# Fitting a minibinder to a Micrarchaeota DNA-binding protein

The target is a double-stranded DNA-binding domain protein from Candidatus Micrarchaeota, possibly a single domain of it. The site is a helical surface where alanines, leucines and valines lie among lysines and other polar residues.

Target sequence: MSEEEELEQIKKKKLEAKKANEQLKATLRVALEEGAYNRIMNVAVANEELYLTAAKNVLVYYKRTGRKMNEVDLLSLLRAIKEQTETKTTITFHKK

The 72-residue minibinder meets this surface with its second and third helices.

Starting binder sequence: SVEELLLENFSEEERAFLRSVAKPAAIIVEMMFEVEGSESPEAKEEGKAIYELIMDVGIEQIREARRAAAAQ

Predicted complex (target, then binder):
């Protein structure tokens, strides 16, 4: 693969990622109350993995129920995700 | 849904817009399921639901544009 082809693929991938991020934000704005939306946008800046996991659960919930999550609901979800991750880590180090 | 998109009487410009949403939708689903692995039946069903929701939002974006045009 030539250097020119590599640069074109990088540019294409970056543009596709930008479009995907924009569409994800638009979709989350429909699925979340305003306070929750602002909260998850802060998560996106701080922790991409937590953001994507939370966003997945928000969209599945909205698709199944037709209800927007508010900020309280989102915080409960974020806590549950973190507890699940910490429990797996604790179990891994539970050997003595 | 994608099926409703195909059956609805959209203009060619509106159909082009919805086709342009489909690639971002697939990318979003792929990103979300890289974290946990995408091979389980549950993950595939959740991916389908998310894809459909993103396309439904695309349809609503068209409806909002139609309303904005009608309000002029």
């Amino acid at each position: 693969m030539s250097e020119e082809e590599e640069l074109e693929q990088i540019k294409k991938k970056k543009l596709e990622a930008k479009k995907a991020n924009e569409q994800l934000k638009a979709t989350l704005r429909v699925a979340l109350e305003e306070g929750a939306y602002n909260r998850i946008m802060n998560v996106a800046v701080a922790n991409e993995e937590l953001y994507l996991t939370a966003a997945k659960n928000v969209l599945v919930y909205y698709k199944r129920t037709g209800r927007k999550m508010n900020e309280v609901d989102l915080l409960s979800l974020l806590r549950a995700i973190k507890e699940q991750t910490e429990t797996k880590t604790t179990i891994t180090f539970h050997k003595k | 849904s994608v099926e409703e998109l195909l059956l609805e009487n959209f203009s060619e410009e509106e159909r082009a817009f919805l086709r342009s949403v489909a690639k971002p939708a697939a990318i979003i689903v792929e990103m979300m399921f890289e974290v946990e692995g995408s091979e389980s039946p549950e993950a595939k069903e959740e991916g389908k639901a998310i894809y459909e929701l993103i396309m439904d939002v695309g349809i609503e974006q068209i409806r909002e544009a139609r309303r904005a045009a009608a309000a002029q």

All structures and binding effects here are computed rather than measured, and may be mistaken. Each variant is made from the running best and compared with it.

## The center and flanks of the interface

The substitution I50V shortens a binder isoleucine in helix 3 that rests against the target's Lys56, Leu59 and Val60. The calculation favors this variant, which becomes the running best. Val50 touches only Leu59, while binder Met31 now reaches target Leu52 and binder Leu53 reaches target Lys63. Removing a methyl group may let the neighboring side chains settle closer.

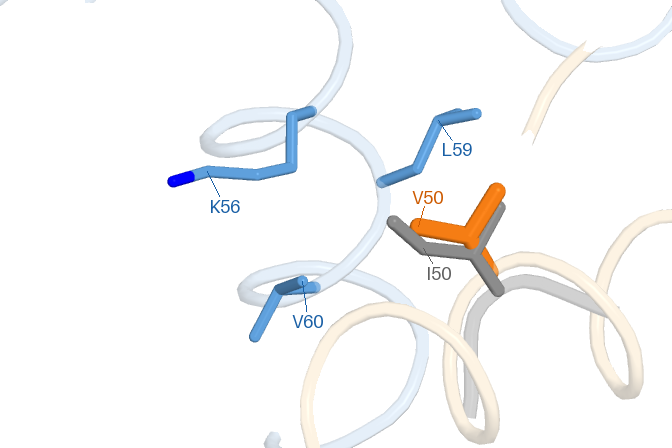
I50V with target Lys56, Leu59 and Val60, showing the old side chain in gray, the new in orange and target residues in blue. Each close-up shows one of several predicted models, with close polar atoms joined by dashes; the text follows the consensus of the predictions, so the two can differ.

V21P and V35H replace two valines in helix 2, the first touching target Gln23 and the second target Glu49 and Leu52. The variant is predicted to bind far worse and is dropped. Neither new residue holds a contact, the binder shifts, and its Leu53 leaves target Lys63. Proline may disturb the helix, or histidine may fit poorly; the pair cannot tell us which.

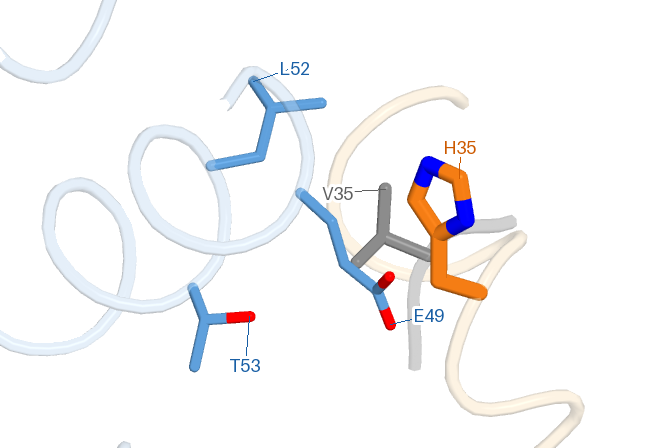
V35H beside target Glu49, Leu52 and Thr53.

In helix 3, D56E lengthens an aspartate that forms a salt bridge with target Lys63. Predicted binding is about the same, so Asp56 stays. Glutamate makes the same bridge, probably because the flexible lysine accommodates either length.

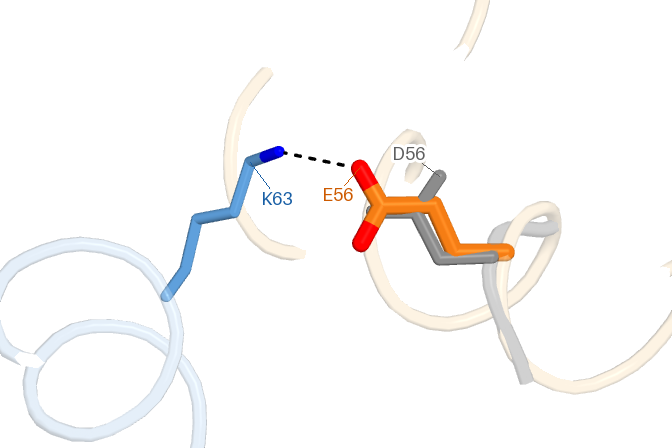
D56E beside target Lys63.

I62V trims a helix 3 residue that has no lasting contact with the target. The calculation has no real preference, and Ile62 is retained. Valine also stays clear of the target, which likely explains the tie. Elsewhere, target Gln23 trades its contact with binder Ile28 for a hydrogen bond with binder Gln61.

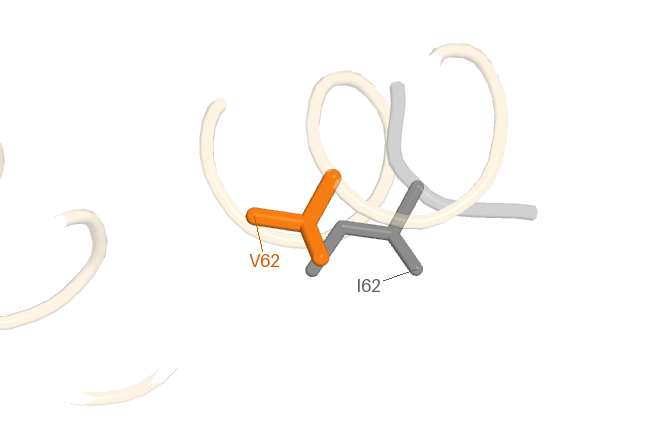
I62V, with no target residue near enough to be drawn.

E36A removes a helix 2 carboxylate that pairs with target Lys56. The variant is predicted to bind about as well and is not adopted. Alanine loses the bridge, and target Gln23 touches binder Ile54 in place of Ile28. The bridge may be worth little, since charged groups give up favorable interactions with water in order to pair.

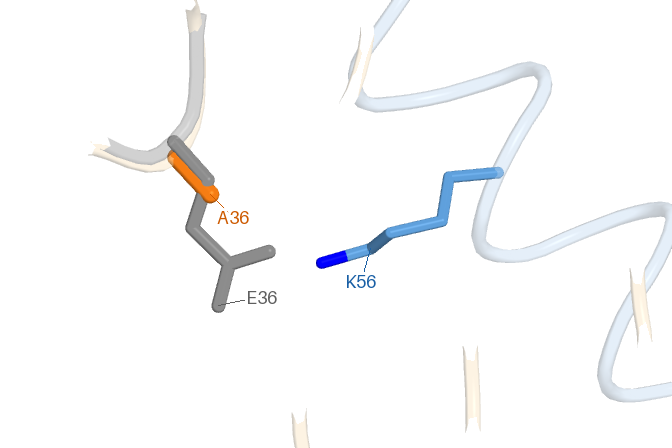
E36A near target Lys56.

N9D changes a binder loop residue with no regular target partner, while P24S replaces a helix 2 proline lying against target Lys19 and Ala20. This variant is predicted to bind better, and both substitutions join I50V in the running best. Asp9 remains unengaged, whereas Ser24 meets target Ala20 and Gln23. Gln23 also gains a hydrogen bond with binder Gln61 and parts from binder Ile28. Serine restores the backbone NH that proline lacks and may relax the helix, though a contribution from N9D cannot be excluded.

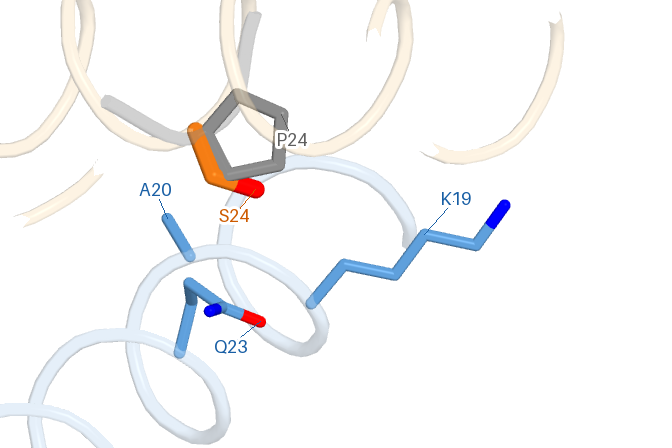
P24S with target Lys19, Ala20 and Gln23.

## The charged rim

E36D shortens the binder's partner for target Lys56, and E45R reverses the charge of a helix 3 residue that grazes target Arg64. The calculation is indifferent, leaving the running best in place. Asp36 keeps the salt bridge, Arg45 sits near the likewise positive Arg64, and binder Lys23 picks up target Glu16. Water may screen the repulsion between the arginines.

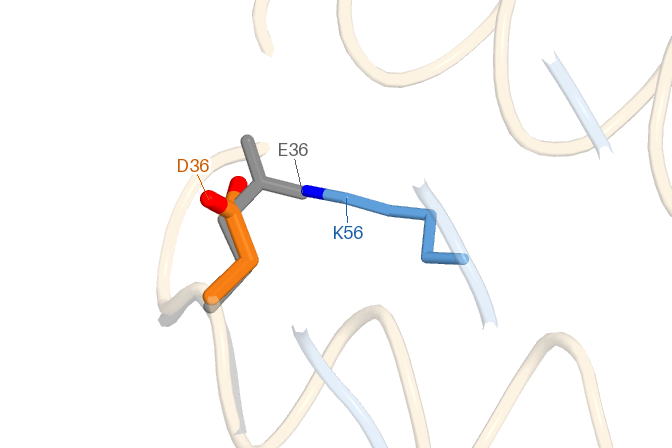
E36D beside target Lys56.

Binder Glu46, in helix 3, lies against target Lys56 and Val60 and pairs with the lysine's charge; E46D shortens it. Predicted binding hardly moves, so Glu46 stays. Aspartate bridges to both Lys56 and Arg64 of the target and still touches Val60, while binder Lys23 meets target Glu16. The added bridge may merely offset the lost packing against Lys56.

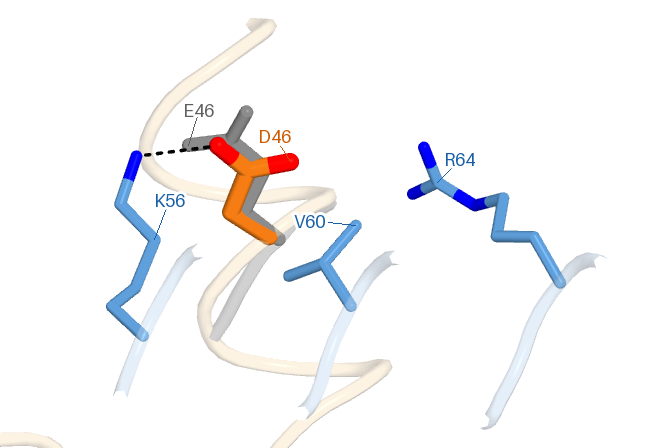
E46D with target Lys56, Val60 and Arg64.

K23R alters a helix 2 lysine near the target's similarly charged Lys13, and Q61H replaces the helix 3 glutamine hydrogen-bonded to target Gln23. The pair is neither favored nor disfavored, and is left behind. Arg23 lies along target Glu16 and forms a salt bridge with it, His61 loses the hydrogen bond, and binder Ile54 reaches Gln23. Gain and loss may cancel, or both may be small.

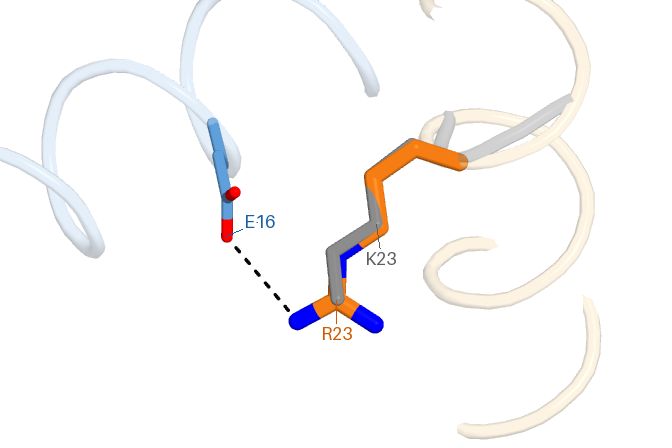
K23R beside target Glu16.

## Along helix 2 and across to helix 3

V21A shrinks the binder valine on target Gln23, while V35L enlarges the one on target Glu49 and Leu52. The calculation disfavors the variant, so both valines remain. Ala21 no longer holds Gln23. Leu35 keeps its partners and adds target Thr53, but binder Met31 loses Leu52. Alanine may leave a gap, or leucine may crowd its neighbor; either could account for the result.

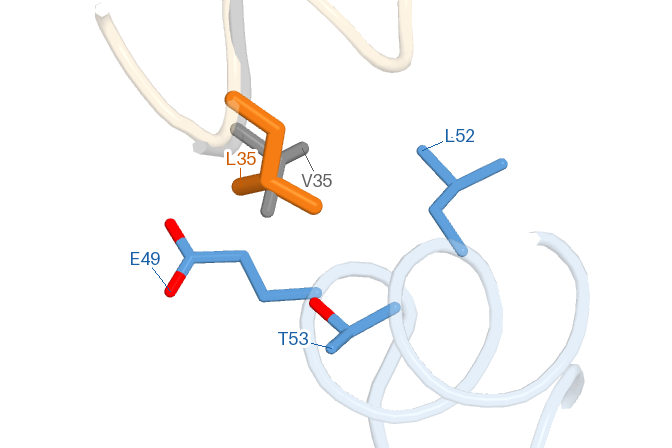
V35L with target Glu49, Leu52 and Thr53.

E36Q neutralizes the binder glutamate paired with target Lys56, and E45D shortens the one that brushes target Arg64. The prediction is essentially unchanged, and neither is kept. Gln36 rests against Lys56 and hydrogen-bonds to it, while Asp45 forms a salt bridge with Arg64. Together with E36A, this suggests that binder position 36 does not need a charge.

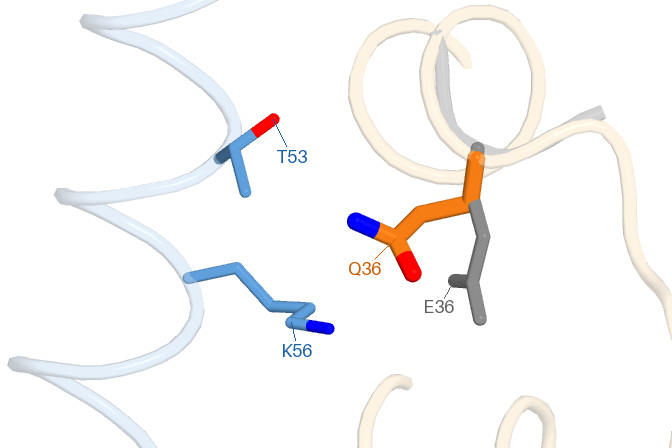
E36Q with target Thr53 and Lys56.

I27P replaces a helix 2 isoleucine that covers target Glu16 and Ala20, and D56M replaces the binder aspartate paired with target Lys63. Predicted to bind worse, this variant is set aside. Pro27 makes no persistent contact, and Met56 touches Lys63 without a bridge. Binder Ser24 also loses target Gln23, and binder Met31 loses target Leu52. These losses along helix 2 suggest distortion by proline, although its effect is not isolated.

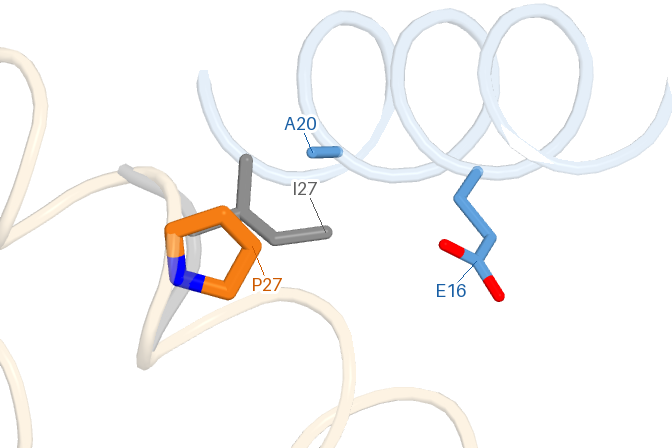
I27P near target Glu16 and Ala20.

## Around the target's Leu24, Thr27 and their neighbors

I54W puts tryptophan in place of a helix 3 isoleucine that sits on target Thr27. The calculation strongly disfavors it, and Ile54 stays. Trp54 meets target Gln23 and Leu24 instead, and binder Val21 and Gln61 both lose Gln23. Binder Lys23 now touches target Glu16 and approaches the positive Lys12. The large ring probably does not fit the isoleucine's space and displaces neighboring contacts.

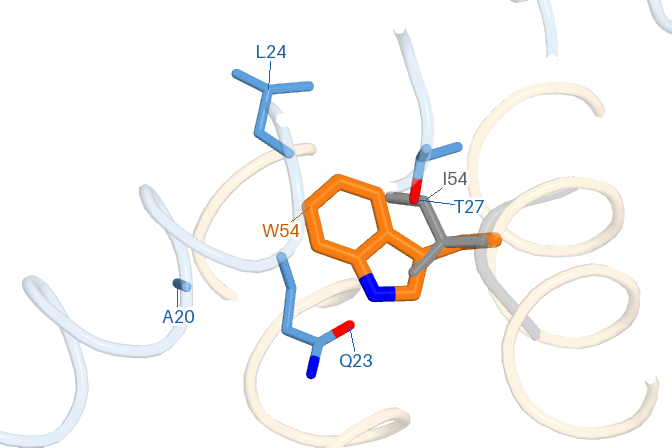
I54W with target Ala20, Gln23, Leu24 and Thr27.

K23Y and D56T remove two binder charges, the lysine near target Lys13 and the aspartate bridging to target Lys63. The variant comes out about level in predicted binding and is not carried forward. Neither new residue engages the target consistently, and binder Leu53 loses Lys63. Relief of repulsion might balance the lost bridge, or neither charge may matter much.

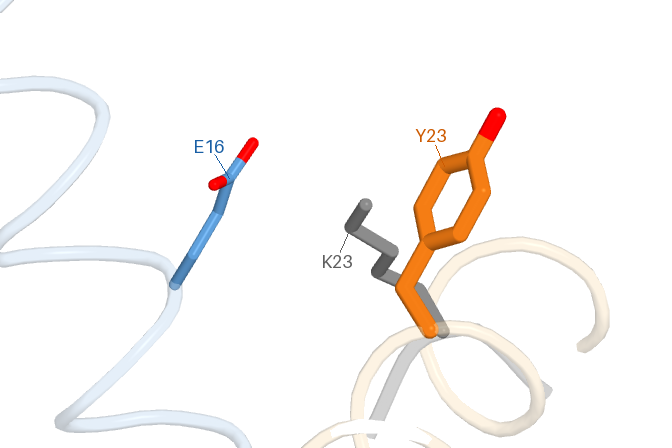
K23Y near target Glu16.

L53F enlarges a helix 3 leucine set among target Thr27, Leu59, Tyr62 and Lys63. The calculation finds little to choose between them, so Leu53 remains. Phenylalanine gives up Lys63, keeps the others and adds target Val30 and Ala31, while binder Lys23 touches target Glu16. This largely nonpolar patch seems to have room for a ring without rewarding it.

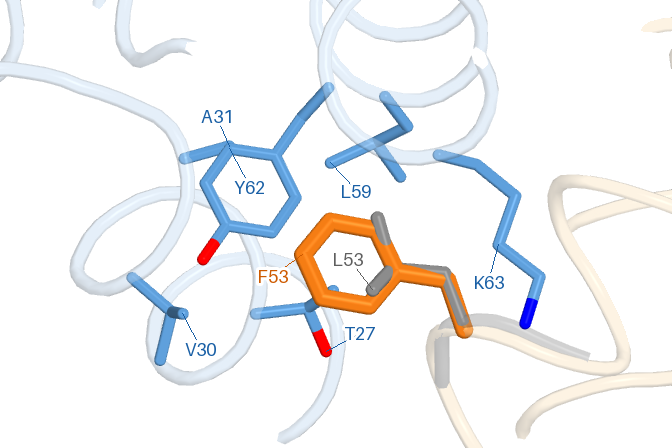
L53F with target Thr27, Val30, Ala31, Leu59, Tyr62 and Lys63.

V21D and I28K introduce charges into helix 2, where Val21 touches target Gln23 and Ile28 touches target Ala20 and Leu24. The variant is predicted to bind much worse and is discarded. It cannot be placed reliably on the target, so its contacts are unknown. Burying lysine against nonpolar residues is a plausible cost, but the aspartate could also be responsible.

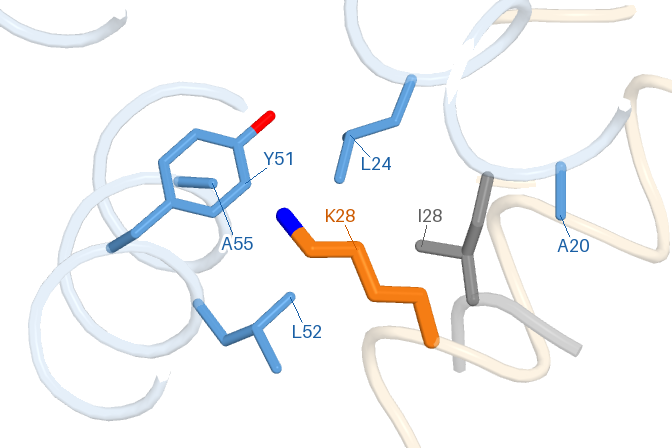
I28K laid onto the earlier design's pose, with target Ala20, Leu24, Tyr51, Leu52 and Ala55.

I28V trims the binder isoleucine on target Ala20 and Leu24, while E46W replaces the glutamate that lies on target Lys56 and Val60 and bridges to the lysine. Predicted binding is much the same, and the running best stands. Val28 retains its partners, Trp46 touches only Lys56, and binder Glu36 settles against target Thr53 and Lys56, hydrogen-bonding to the threonine. Valine appears to preserve the nonpolar fit, and Glu36 may compensate for the lost bridge.

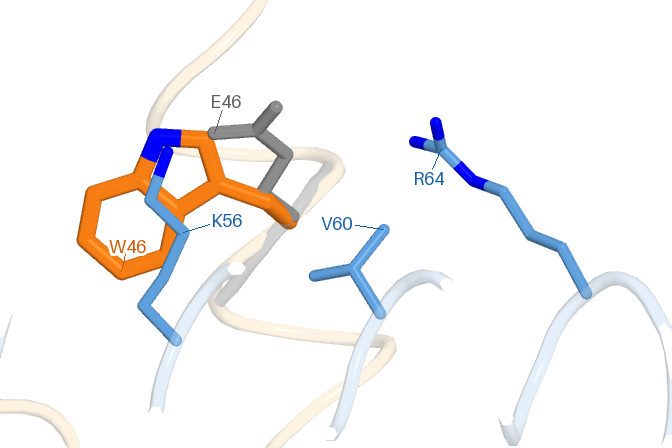
E46W with target Lys56, Val60 and Arg64.

## The interface as a whole

The overall best design carries N9D, P24S and I50V, and is predicted to bind far better than the start, with a confidently modelled interface.

Final binder sequence: SVEELLLEDFSEEERAFLRSVAKSAAIIVEMMFEVEGSESPEAKEEGKAVYELIMDVGIEQIREARRAAAAQ

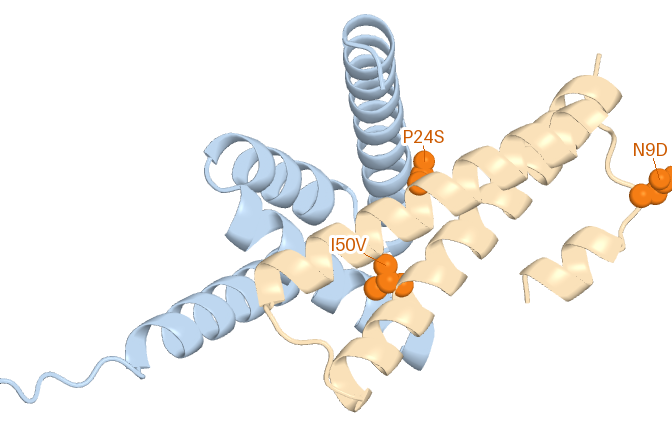
The final complex, with the target in pale blue, the binder in pale orange and side chains that differ from the start as orange spheres.

The predictions favor a binder with two intact helices presenting moderately sized nonpolar side chains. On binder helix 2, Val21, Ile27 and Ile28 cover the target from Glu16 to Leu24, while Met31, Met32 and Val35 cover it from Glu49 to Lys56. On binder helix 3, Val50, Leu53, Ile54 and Val57 meet the surface around target Thr27, Val30, Leu59 and Tyr62.

Size preferences are local. Binder position 50 is favored as valine over isoleucine, 53 accepts leucine or phenylalanine, and 54 strongly prefers isoleucine to tryptophan. Serine at 24 is favored, at least alongside Asp9. The binder's charged positions 23, 36, 45, 46 and 56 tolerate varied side chains, and variants with extra salt bridges bring no clear predicted gain.

The calculation argues against great bulk at binder position 54. On the less certain evidence of paired substitutions, it also argues against proline at 21 or 27, charges at 21 and 28, and replacing Val21 and Val35 together.